Client: How does a small helical protein hold a surface that mixes two kinds of chemistry? The site carries nonpolar side chains such as I94, F142, L152, I153, V156 and V160, but also charged ones: R87, R91, R157 and K159 are positive, E66 and E145 negative. The target is the 3-isopropylmalate dehydratase small subunit from Caldanaerobacter subterraneus subsp. tengcongensis.
Target sequence: MQGKAIKYGDNIDTDVIIPARFLNTSDPKELAEHCMEDLDREFKNKVKEGDILVVGENFGCGSSREHAPLAIKASGISCIIAKSFARIFYRNAINIGLPILESREAVDGIEEGDIVSVDVDNGIIRNVTKGTEFKAQPFPEFIKEIIKYGGLINYVREKVR
Starting binder: NKAKRERAGKRLKDVVKKEAPGDKKLIKIVNSIDDLDDLLFAIGKYITAKLKEISDDDEELEKFKSKFLKKVLEILEELQ

In silico complex, binder last:
């Protein structure tokens, strides 16, 4: 996958990702419209399908919100690269098949607007704009399987067949 | 929503206890988990490991699909 990097900082909590006032809906289109609204009102206008979200420490901290990774996925973000994820956000993202990668070096080596290429299966992150390459932390097999099928429910559905 | 998630968590734990009674490590793990997303993660991990273990045994595979996977899928589909 390849897209433009959209970069933010540390400690972006679930209330910042999708404000509590929008949690009465599960409509992906409505959630995407308000994704990151309180942090960056221009997020919805600058994100294009396939773009890469690049963030710092502790992304998705705060209370559990299944709507947070859903809003990010529905906005057109194809993958999140962070220095670290809050445990609950990590699991919520995997459960819906939103690819996430941890790489401190990649976050430090990518600037807003850089073109980034990601090979999720091999954990390879390339800054195409700067001609650099980084490794992400490896996934366990079961996480790769869940992501491959686009989330846990799709994974189980296909394995029942 | 919140009531649905709580009921689903209880049902998932019951499926594990009833359909994987010999898997004492899994039963201990799921009994210690209160959060639905953590529980789903643990179940997903178990499913992947189990499918790999029985991949060459058609009889065990069909049993696992009909008894465990189908019941988990029913619960997941109700959560949507």
């Amino acid at each position: 996958m390849q897209g433009k990097a959209i970069k933010y900082g540390d400690n972006i909590d679930t209330d910042v990702i999708i404000p509590a006032r929008f949690l009465n809906t599960s409509d992906p289109k409505e959630l995407a419209e308000h994704c990151m609204e309180d942090l960056d009102r221009e997020f919805k206008n600058k994100v294009k399908e396939g773009d890469i979200l690049v963030v710092g420490e502790n992304f998705g901290c705060g209370s559990s919100r299944e709507h947070a990774p859903l809003a990010i996925k529905a906005s057109g973000i194809s993958c999140i690269i962070a220095k670290s994820f809050a445990r609950i956000f990590y699991r919520n993202a995997i459960n819906i098949g939103l690819p996430i990668l941890e790489s401190r070096e990649a976050v430090d080596g990518i600037e807003e607007g850089d073109i980034v290429s990601v090979d999720v299966d091999n954990g390879i992150i390339r800054n195409v704009t700067k001609g650099t390459e980084f490794k992400a932390q490896p996934f366990p097999e079961f996480i790769k399987e869940i992501i491959k099928y686009g989330g846990l429910i799709n994974y189980v559905r296909e394995k029942v067949r | 929503n919140k009531a649905k998630r709580e009921r689903a968590g209880k049902r998932l734990k019951d499926v594990v206890k009833k359909e994987a009674p010999g898997d004492k490590k899994l039963i201990k793990i799921v009994n210690s988990i209160d959060d639905l997303d953590d529980l789903l993660f643990a179940i997903g991990k178990y499913i992947t490991a189990k499918l790999k273990e029985i991949s060459d045994d058609d009889e065990e595979l069909e049993k696992f699909k009909s008894k465990f996977l189908k019941k988990v899928l029913e619960i997941l589909e109700e959560l949507q």

Consultant: A binder has to cover the nonpolar patches and still answer the charges. In the starting model, binder helix 3 supplies D38, which pairs with target R87 and R91, and F41, which lies against R91, I94, F142 and I143. Helix 4 supplies L69, L73, L76 and E77. All the structures are computed, and each change in binding is a prediction, not a measurement.

Client: Take a mutant with two substitutions, R5→W in helix 1 and L73→I in helix 4.

Consultant: It ranks lower, so the working design stays as it was. R5 forms a salt bridge with target E66, while W5 finds no steady partner. I73 keeps V156 and R157, gives up V160 and gains I153. The likely cost is at position 5, since tryptophan has no charge to offer E66, though the two substitutions aren't separated.

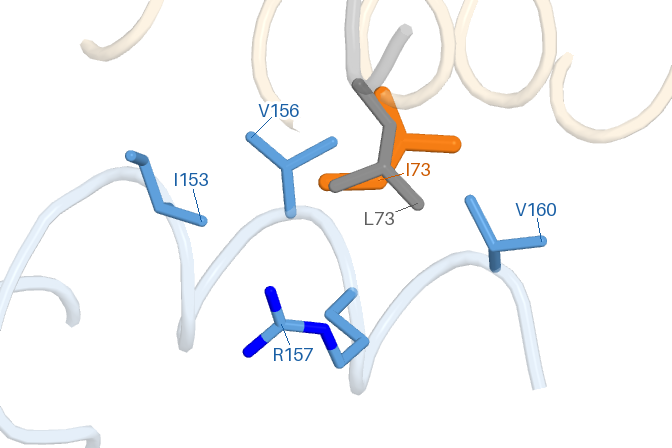
L73→I beside target I153, V156, R157 and V160, with the old side chain gray, the new one orange and the target blue. Throughout, dashed lines are the polar contacts of just the one model drawn; a bond that most other predictions lack is treated as absent in the text.

Client: What about F41→Y and K45→I in helix 3, together with L69→D in helix 4?

Consultant: This mutant is predicted to be very harmful, and the working design is unchanged. The model no longer places the binder reliably, so there are no new contacts to read. Before, F41 sits among R91, I94, F142 and I143, K45 lies on F142, and L69 covers K159 and V160. One plausible problem is D69, which puts a charge against nonpolar V160, but any of the three could be responsible.

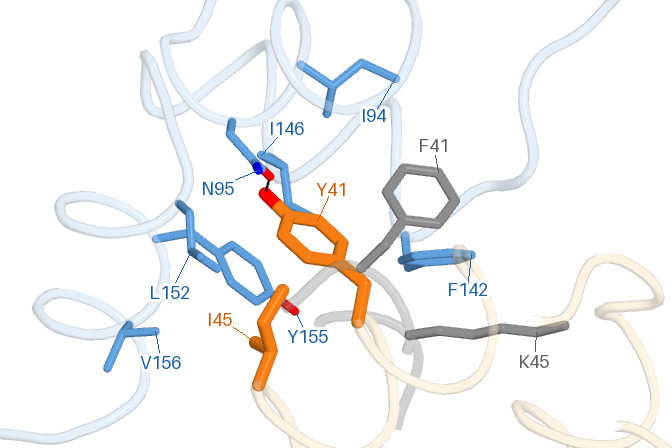
F41→Y and K45→I near target I94, N95, F142, I146, L152, Y155 and V156.

Client: Next, L26→F in helix 2, with D37→E and T48→V in helix 3.

Consultant: Harmless, by the prediction: the mutant scores about level and isn't adopted. Position 26 has no steady target contact either way. E37 trades N92 for I88 and gains a hydrogen bond to S64. V48 gives up T48's hydrogen bond to Y155 but still rests on F142 and Y155, and adds E145. Binder Q80 also gains a hydrogen bond to R157. Perhaps the polar and nonpolar changes offset each other.

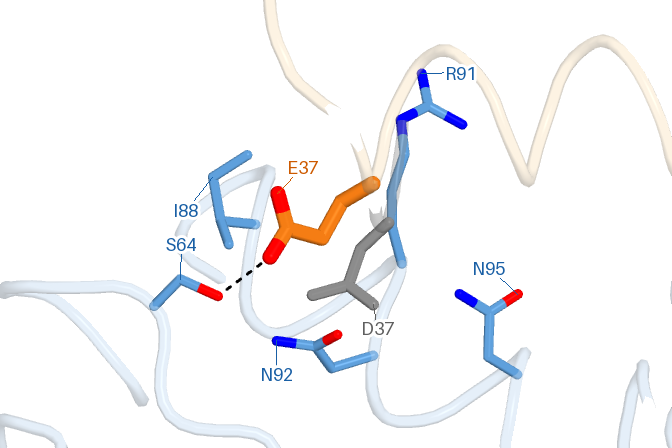
D37→E near target S64, I88, R91, N92 and N95.

Client: Now F41→Q and K45→L, plus K70→M in helix 4.

Consultant: The modelled interface deteriorates severely, and the substitutions are dropped. Again the binder has no dependable placement. K70 makes only marginal contact with V160, so less is at stake there than at F41, with its four target neighbours. Glutamine is polar and has no aromatic ring, which probably suits I94 and F142 poorly. K45→L may also contribute.

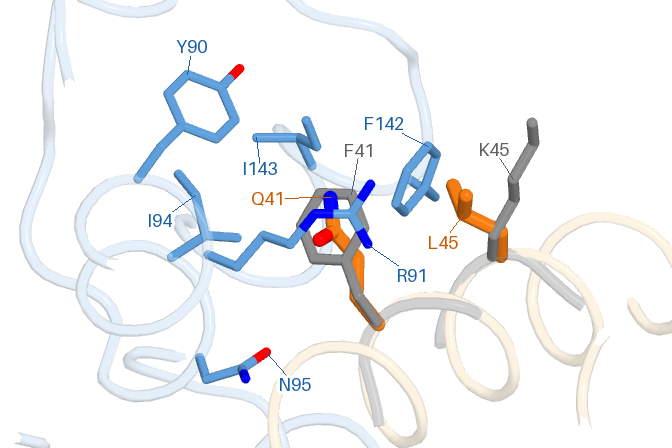
F41→Q and K45→L, laid onto the earlier design's pose, near target Y90, R91, I94, N95, F142 and I143.

Client: Then L40→M in helix 3, with L73→E and L76→M in helix 4.

Consultant: There is no real change in predicted binding, and the working design stands. M40 still covers L152, and M76 still covers L152, I153 and V156. E73 keeps R157 and V160 but leaves V156. Methionine is nonpolar and close to leucine in size, which may be why two of these positions hardly notice.

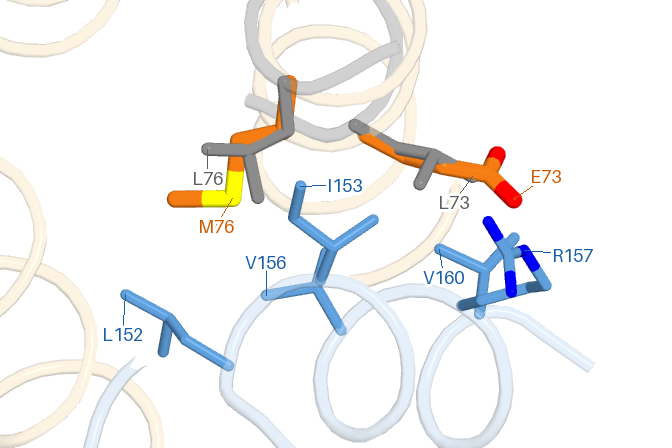
L73→E and L76→M near target L152, I153, V156, R157 and V160.

Client: Consider L40→K and T48→V in helix 3, with K70→L in helix 4.

Consultant: This one is predicted to be helpful, and all three substitutions are carried forward. K40 keeps L152 and adds a salt bridge with E66, as expected when a positive side chain meets a negative one. R5 lets go of E66 in the same model. V48 exchanges T48's hydrogen bond to Y155 for contact with F142, E145 and Y155, and L70 is as marginal at V160 as K70 was. Around them, D37 gains a hydrogen bond to S64 and L51 gains Y155, while I47 loses Y155 and L76 loses V156. T48→V also appears in the earlier mutant that scored level, so K40 is a good candidate for the gain, but not a proven one.

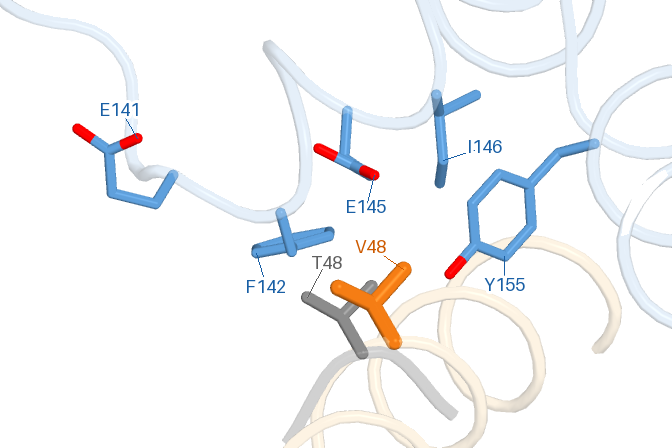
T48→V near target E141, F142, E145, I146 and Y155.

Client: On that new working design, try L69→Y and L73→A, both in helix 4.

Consultant: Far inferior by the score, so neither is kept. The binder loses its well-defined position. L69 had covered K159 and V160, and L73 had covered V156 and R157. Alanine is much smaller than leucine and probably leaves V156 poorly covered, though Y69 could be equally to blame.

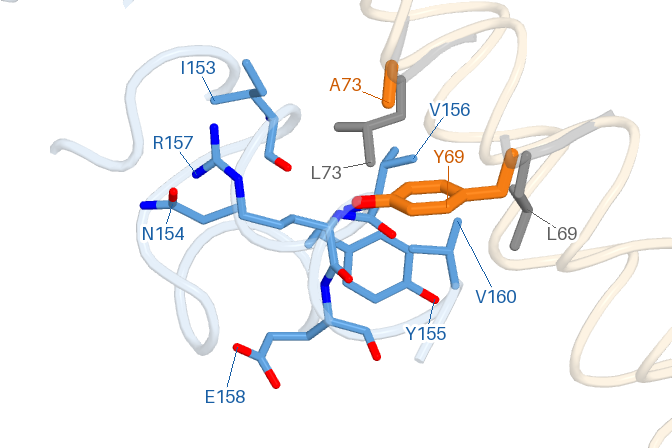
L69→Y and L73→A, laid onto the earlier design's pose, near target I153, N154, Y155, V156, R157, E158 and V160.

Client: And F41→K with I47→Q in helix 3, plus L76→Y in helix 4?

Consultant: That is predicted to diminish binding greatly, and the working design remains. No trustworthy arrangement survives. F41 touches R91, I94 and F142, L76 touches L152 and I153, and I47 only grazes Y155 and V156. K41 would bring a positive charge close to R91, a likely source of repulsion, but the three substitutions can't be told apart.

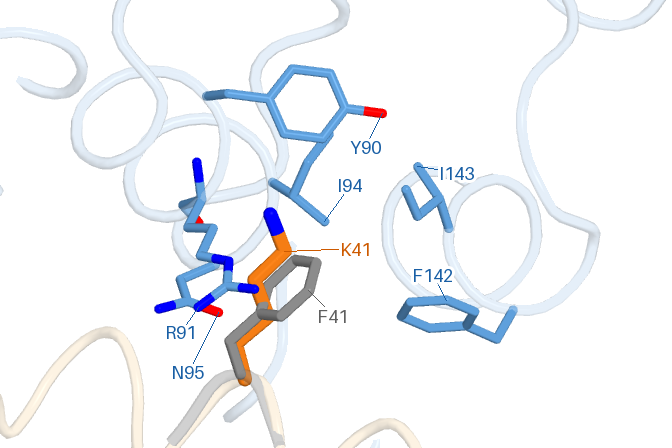
F41→K, laid onto the earlier design's pose, near target Y90, R91, I94, N95, F142 and I143.

Client: How does D35→E, in the loop before helix 3, fare with E77→K in helix 4?

Consultant: The mutant ranks lower and is set aside. E77 rests on I153 and forms a salt bridge with R157; K77 has only slight contact with either. Like charges at 77 and R157 probably explain much of the loss. E35 gives up a faint contact with S64, and D37 gains a hydrogen bond to N92, which evidently isn't enough to compensate.

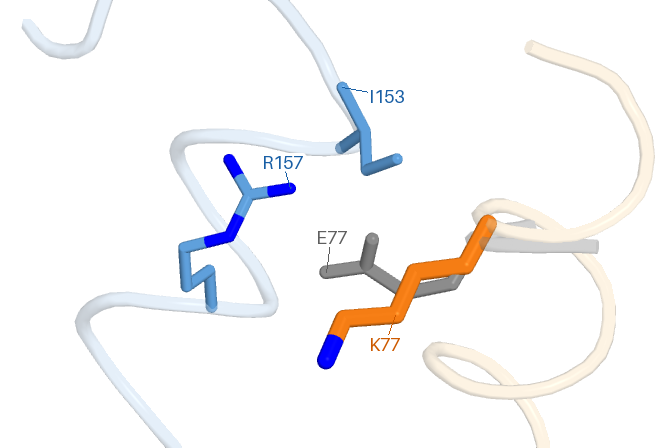
E77→K near target I153 and R157.

Client: Next come D38→Q in helix 3 and L73→F with E77→G in helix 4.

Consultant: The modelled interface deteriorates badly, and nothing is carried over. D38 pairs with R87 and R91, and E77 pairs with R157. Neither glutamine nor glycine carries a charge to replace those salt bridges, which probably matters here. F73 replaces a leucine that lies on V156 and R157, and its share is unknown because the binder has no reliable pose.

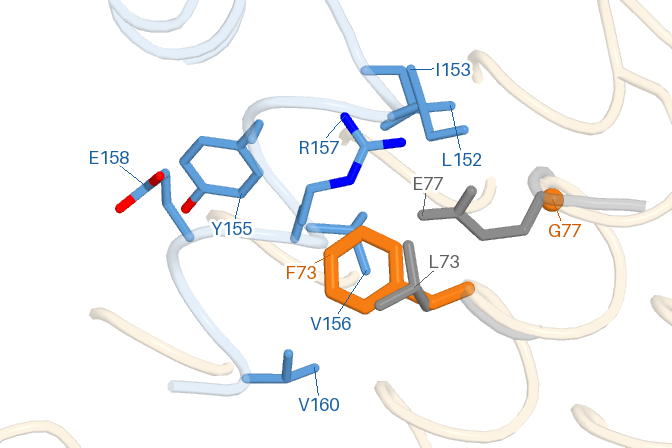
L73→F and E77→G, laid onto the earlier design's pose, near target L152, I153, Y155, V156, R157, E158 and V160.

Client: Then two arginines in helix 3, D37→R and K40→R.

Consultant: Strongly harmful, according to the prediction, so D37 and K40 stay. D37 has a hydrogen bond to S64, another from its backbone to N95, and contact with N92, although its negative charge sits close to E66. K40 pairs with E66 and covers L152. Charge alone would not predict so large a drop, since both arginines could attract E66. Their greater bulk may be the trouble, but with no settled pose the contacts can't confirm it.

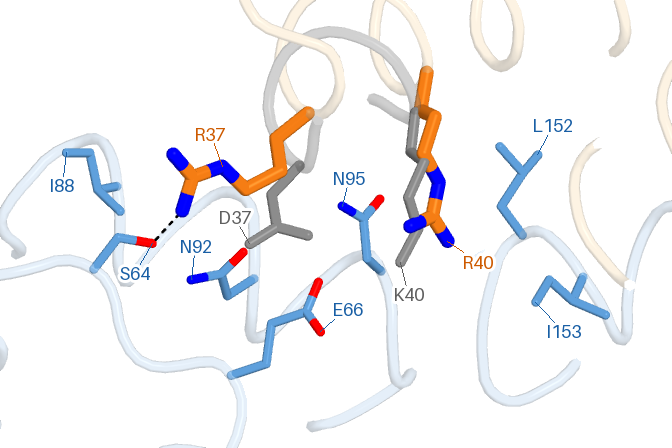
D37→R and K40→R near target S64, E66, I88, N92, N95, L152 and I153.

Client: What of F41→L, L70→F and E77→D?

Consultant: Much inferior by the score, and the working design holds. These are milder changes: L41 is still nonpolar and D77 still negative. Even so, the binder can't be placed with confidence. Leucine is smaller than phenylalanine and lacks its ring, so it may cover R91, I94 and F142 less well. The shorter D77 may matter too, while L70 had only marginal contact with V160 to lose.

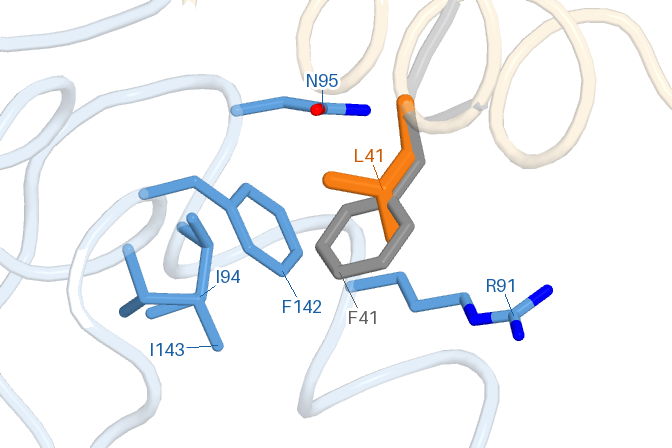
F41→L, laid onto the earlier design's pose, near target R91, I94, N95, F142 and I143.

Client: Three in helix 3 now: D38→L, F41→S and K45→F.

Consultant: Predicted binding falls a long way, and none is adopted. Here the new contacts are visible. L38 still touches R91 but has lost both salt bridges. S41 keeps R91 and gains a hydrogen bond to N95, yet leaves I94 and F142. F45 stays on F142, as K45 did. Nearby, D35 gains a hydrogen bond to S64, D37 loses its own, and K65 leaves V160. The lost charge pairs and nonpolar cover probably outweigh the single bond at S41.

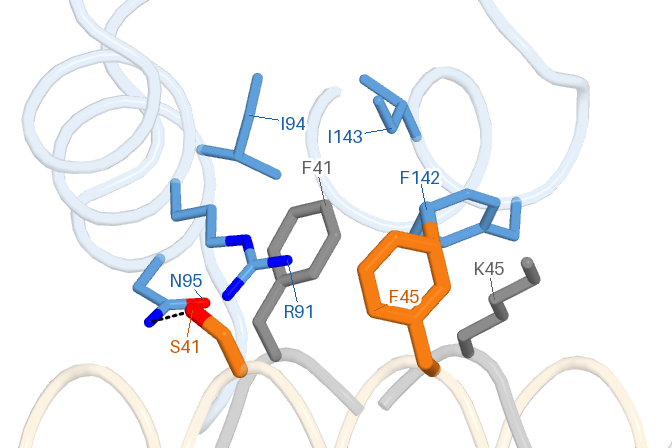
F41→S and K45→F near target R91, I94, N95, F142 and I143.

Client: Then L51→D in helix 3 with L73→Y in helix 4.

Consultant: It ranks lower, despite some attractive new contacts, and is not kept. D51 forms a salt bridge with K159 but leaves Y155. Y73 holds V156 and R157, adds I153, and makes a hydrogen bond to R157. I47 also regains Y155. Meanwhile E77 loses both I153 and its salt bridge with R157, which may cost more than the new contacts bring.

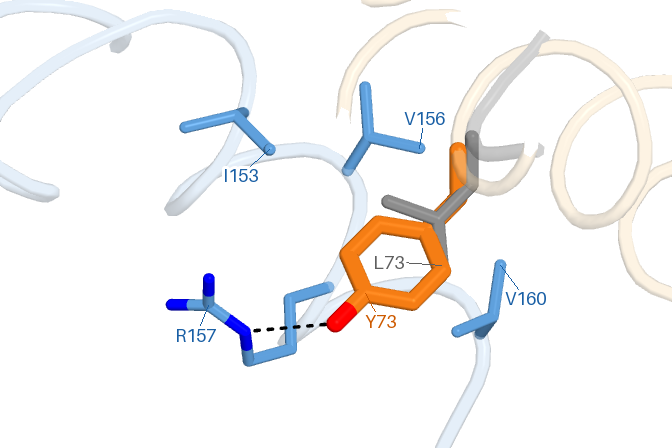
L73→Y near target I153, V156, R157 and V160.

Client: How about D38→L again, this time with K65→Y in helix 4?

Consultant: This is predicted to be very harmful, and the working design is untouched. K65 lies on V160, and its side chain hydrogen-bonds to the backbone of R161. D38 holds R87 and R91, and an uncharged leucine can't form those salt bridges. That is a likely part of the failure, but the lack of a firm pose hides what Y65 does.

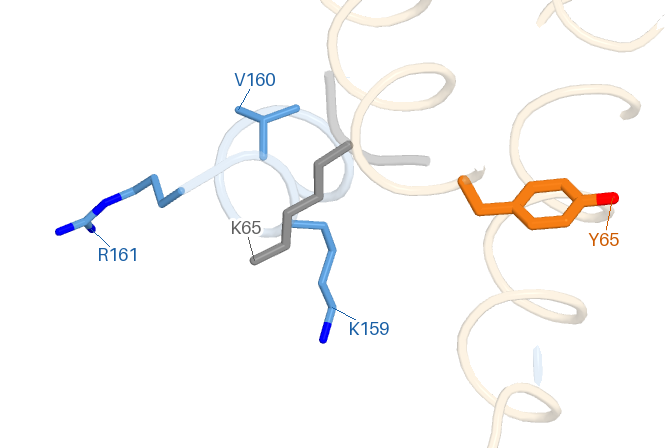
K65→Y, laid onto the earlier design's pose, near target K159, V160 and R161.

Client: Now N31→D in helix 2 with K40→I in helix 3.

Consultant: Far lower in the ranking, so K40 stays. Position 31 has no steady target contact before or after. I40 can't pair with E66 and only brushes N95 and L152. R5 takes up the salt bridge with E66 again, while E77 loses I153. Losing K40's charge is a sensible suspect, but these contacts don't fully explain so large a fall.

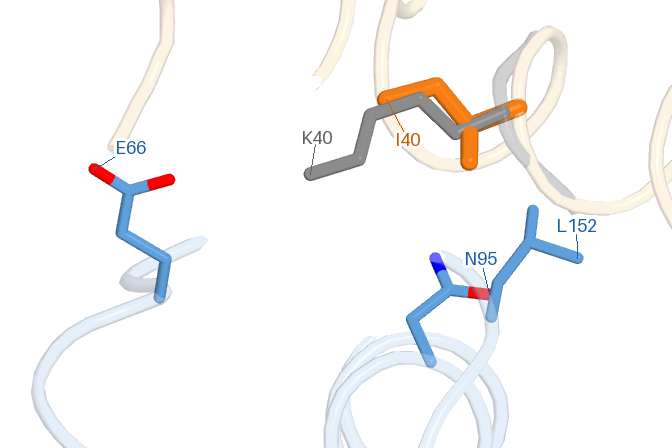
K40→I near target E66, N95 and L152.

Client: And A42→E in helix 3 with K71→G in helix 4?

Consultant: The modelled interface improves, and both substitutions join the working design. A42 has no steady target contact, whereas E42 forms a salt bridge with R91, a natural match of opposite charges. Position 71 touches nothing steadily either way. K65 leaves V160 but keeps its hydrogen bond to the backbone of R161. E42 is the likelier source of the gain, though G71 isn't tested apart from it.

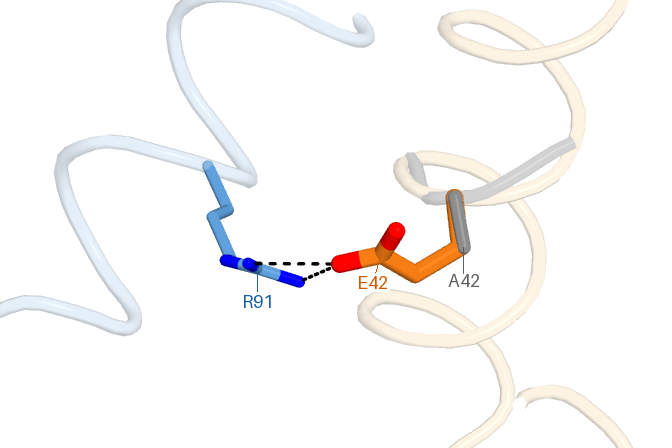
A42→E beside target R91.

Client: Where does that leave the working design?

Consultant: It is the best of the series, predicted to be far better than the start, with a confidently modelled interface. It carries L40→K, A42→E, T48→V, K70→L and K71→G.
Final binder: NKAKRERAGKRLKDVVKKEAPGDKKLIKIVNSIDDLDDLKFEIGKYIVAKLKEISDDDEELEKFKSKFLLGVLEILEELQ

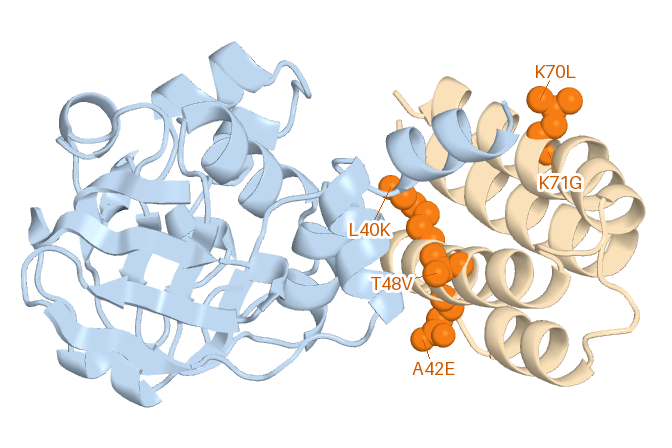
The whole final complex, with the target pale blue, the binder pale orange, and the side chains that differ from the start shown as orange spheres.

Client: So what does this target want from a binder?

Consultant: The predictions favor acids facing the arginines: D38 for R87 and R91, E42 for R91, and E77 for R157. Every mutant that replaces D38 or E77 ranks lower, even the one with E77→D, though always alongside other substitutions. At 40, lysine is favored, as it can pair with E66 and cover L152; the mutants with arginine or isoleucine there do far worse.

At 41, keep phenylalanine. Tyrosine, glutamine, lysine, leucine and serine all appear only in mutants that fall far, never alone. K45 is best left in place too, though its own role is unresolved.

Along helix 4, nonpolar side chains suit L69 and L76, and methionine seems to serve at 76. Leucine is the safe choice at 73: glutamate is tolerated in one mutant, but those with isoleucine, alanine, phenylalanine or tyrosine rank lower. Valine works at 48, leucine is preferred to aspartate at 51, and K65 is worth keeping for R161. At 37, aspartate or glutamate looks acceptable, arginine doesn't.

Above all, avoid placing positive charge against R91 or R157, and don't trade away a salt bridge or nonpolar cover for a single new polar contact.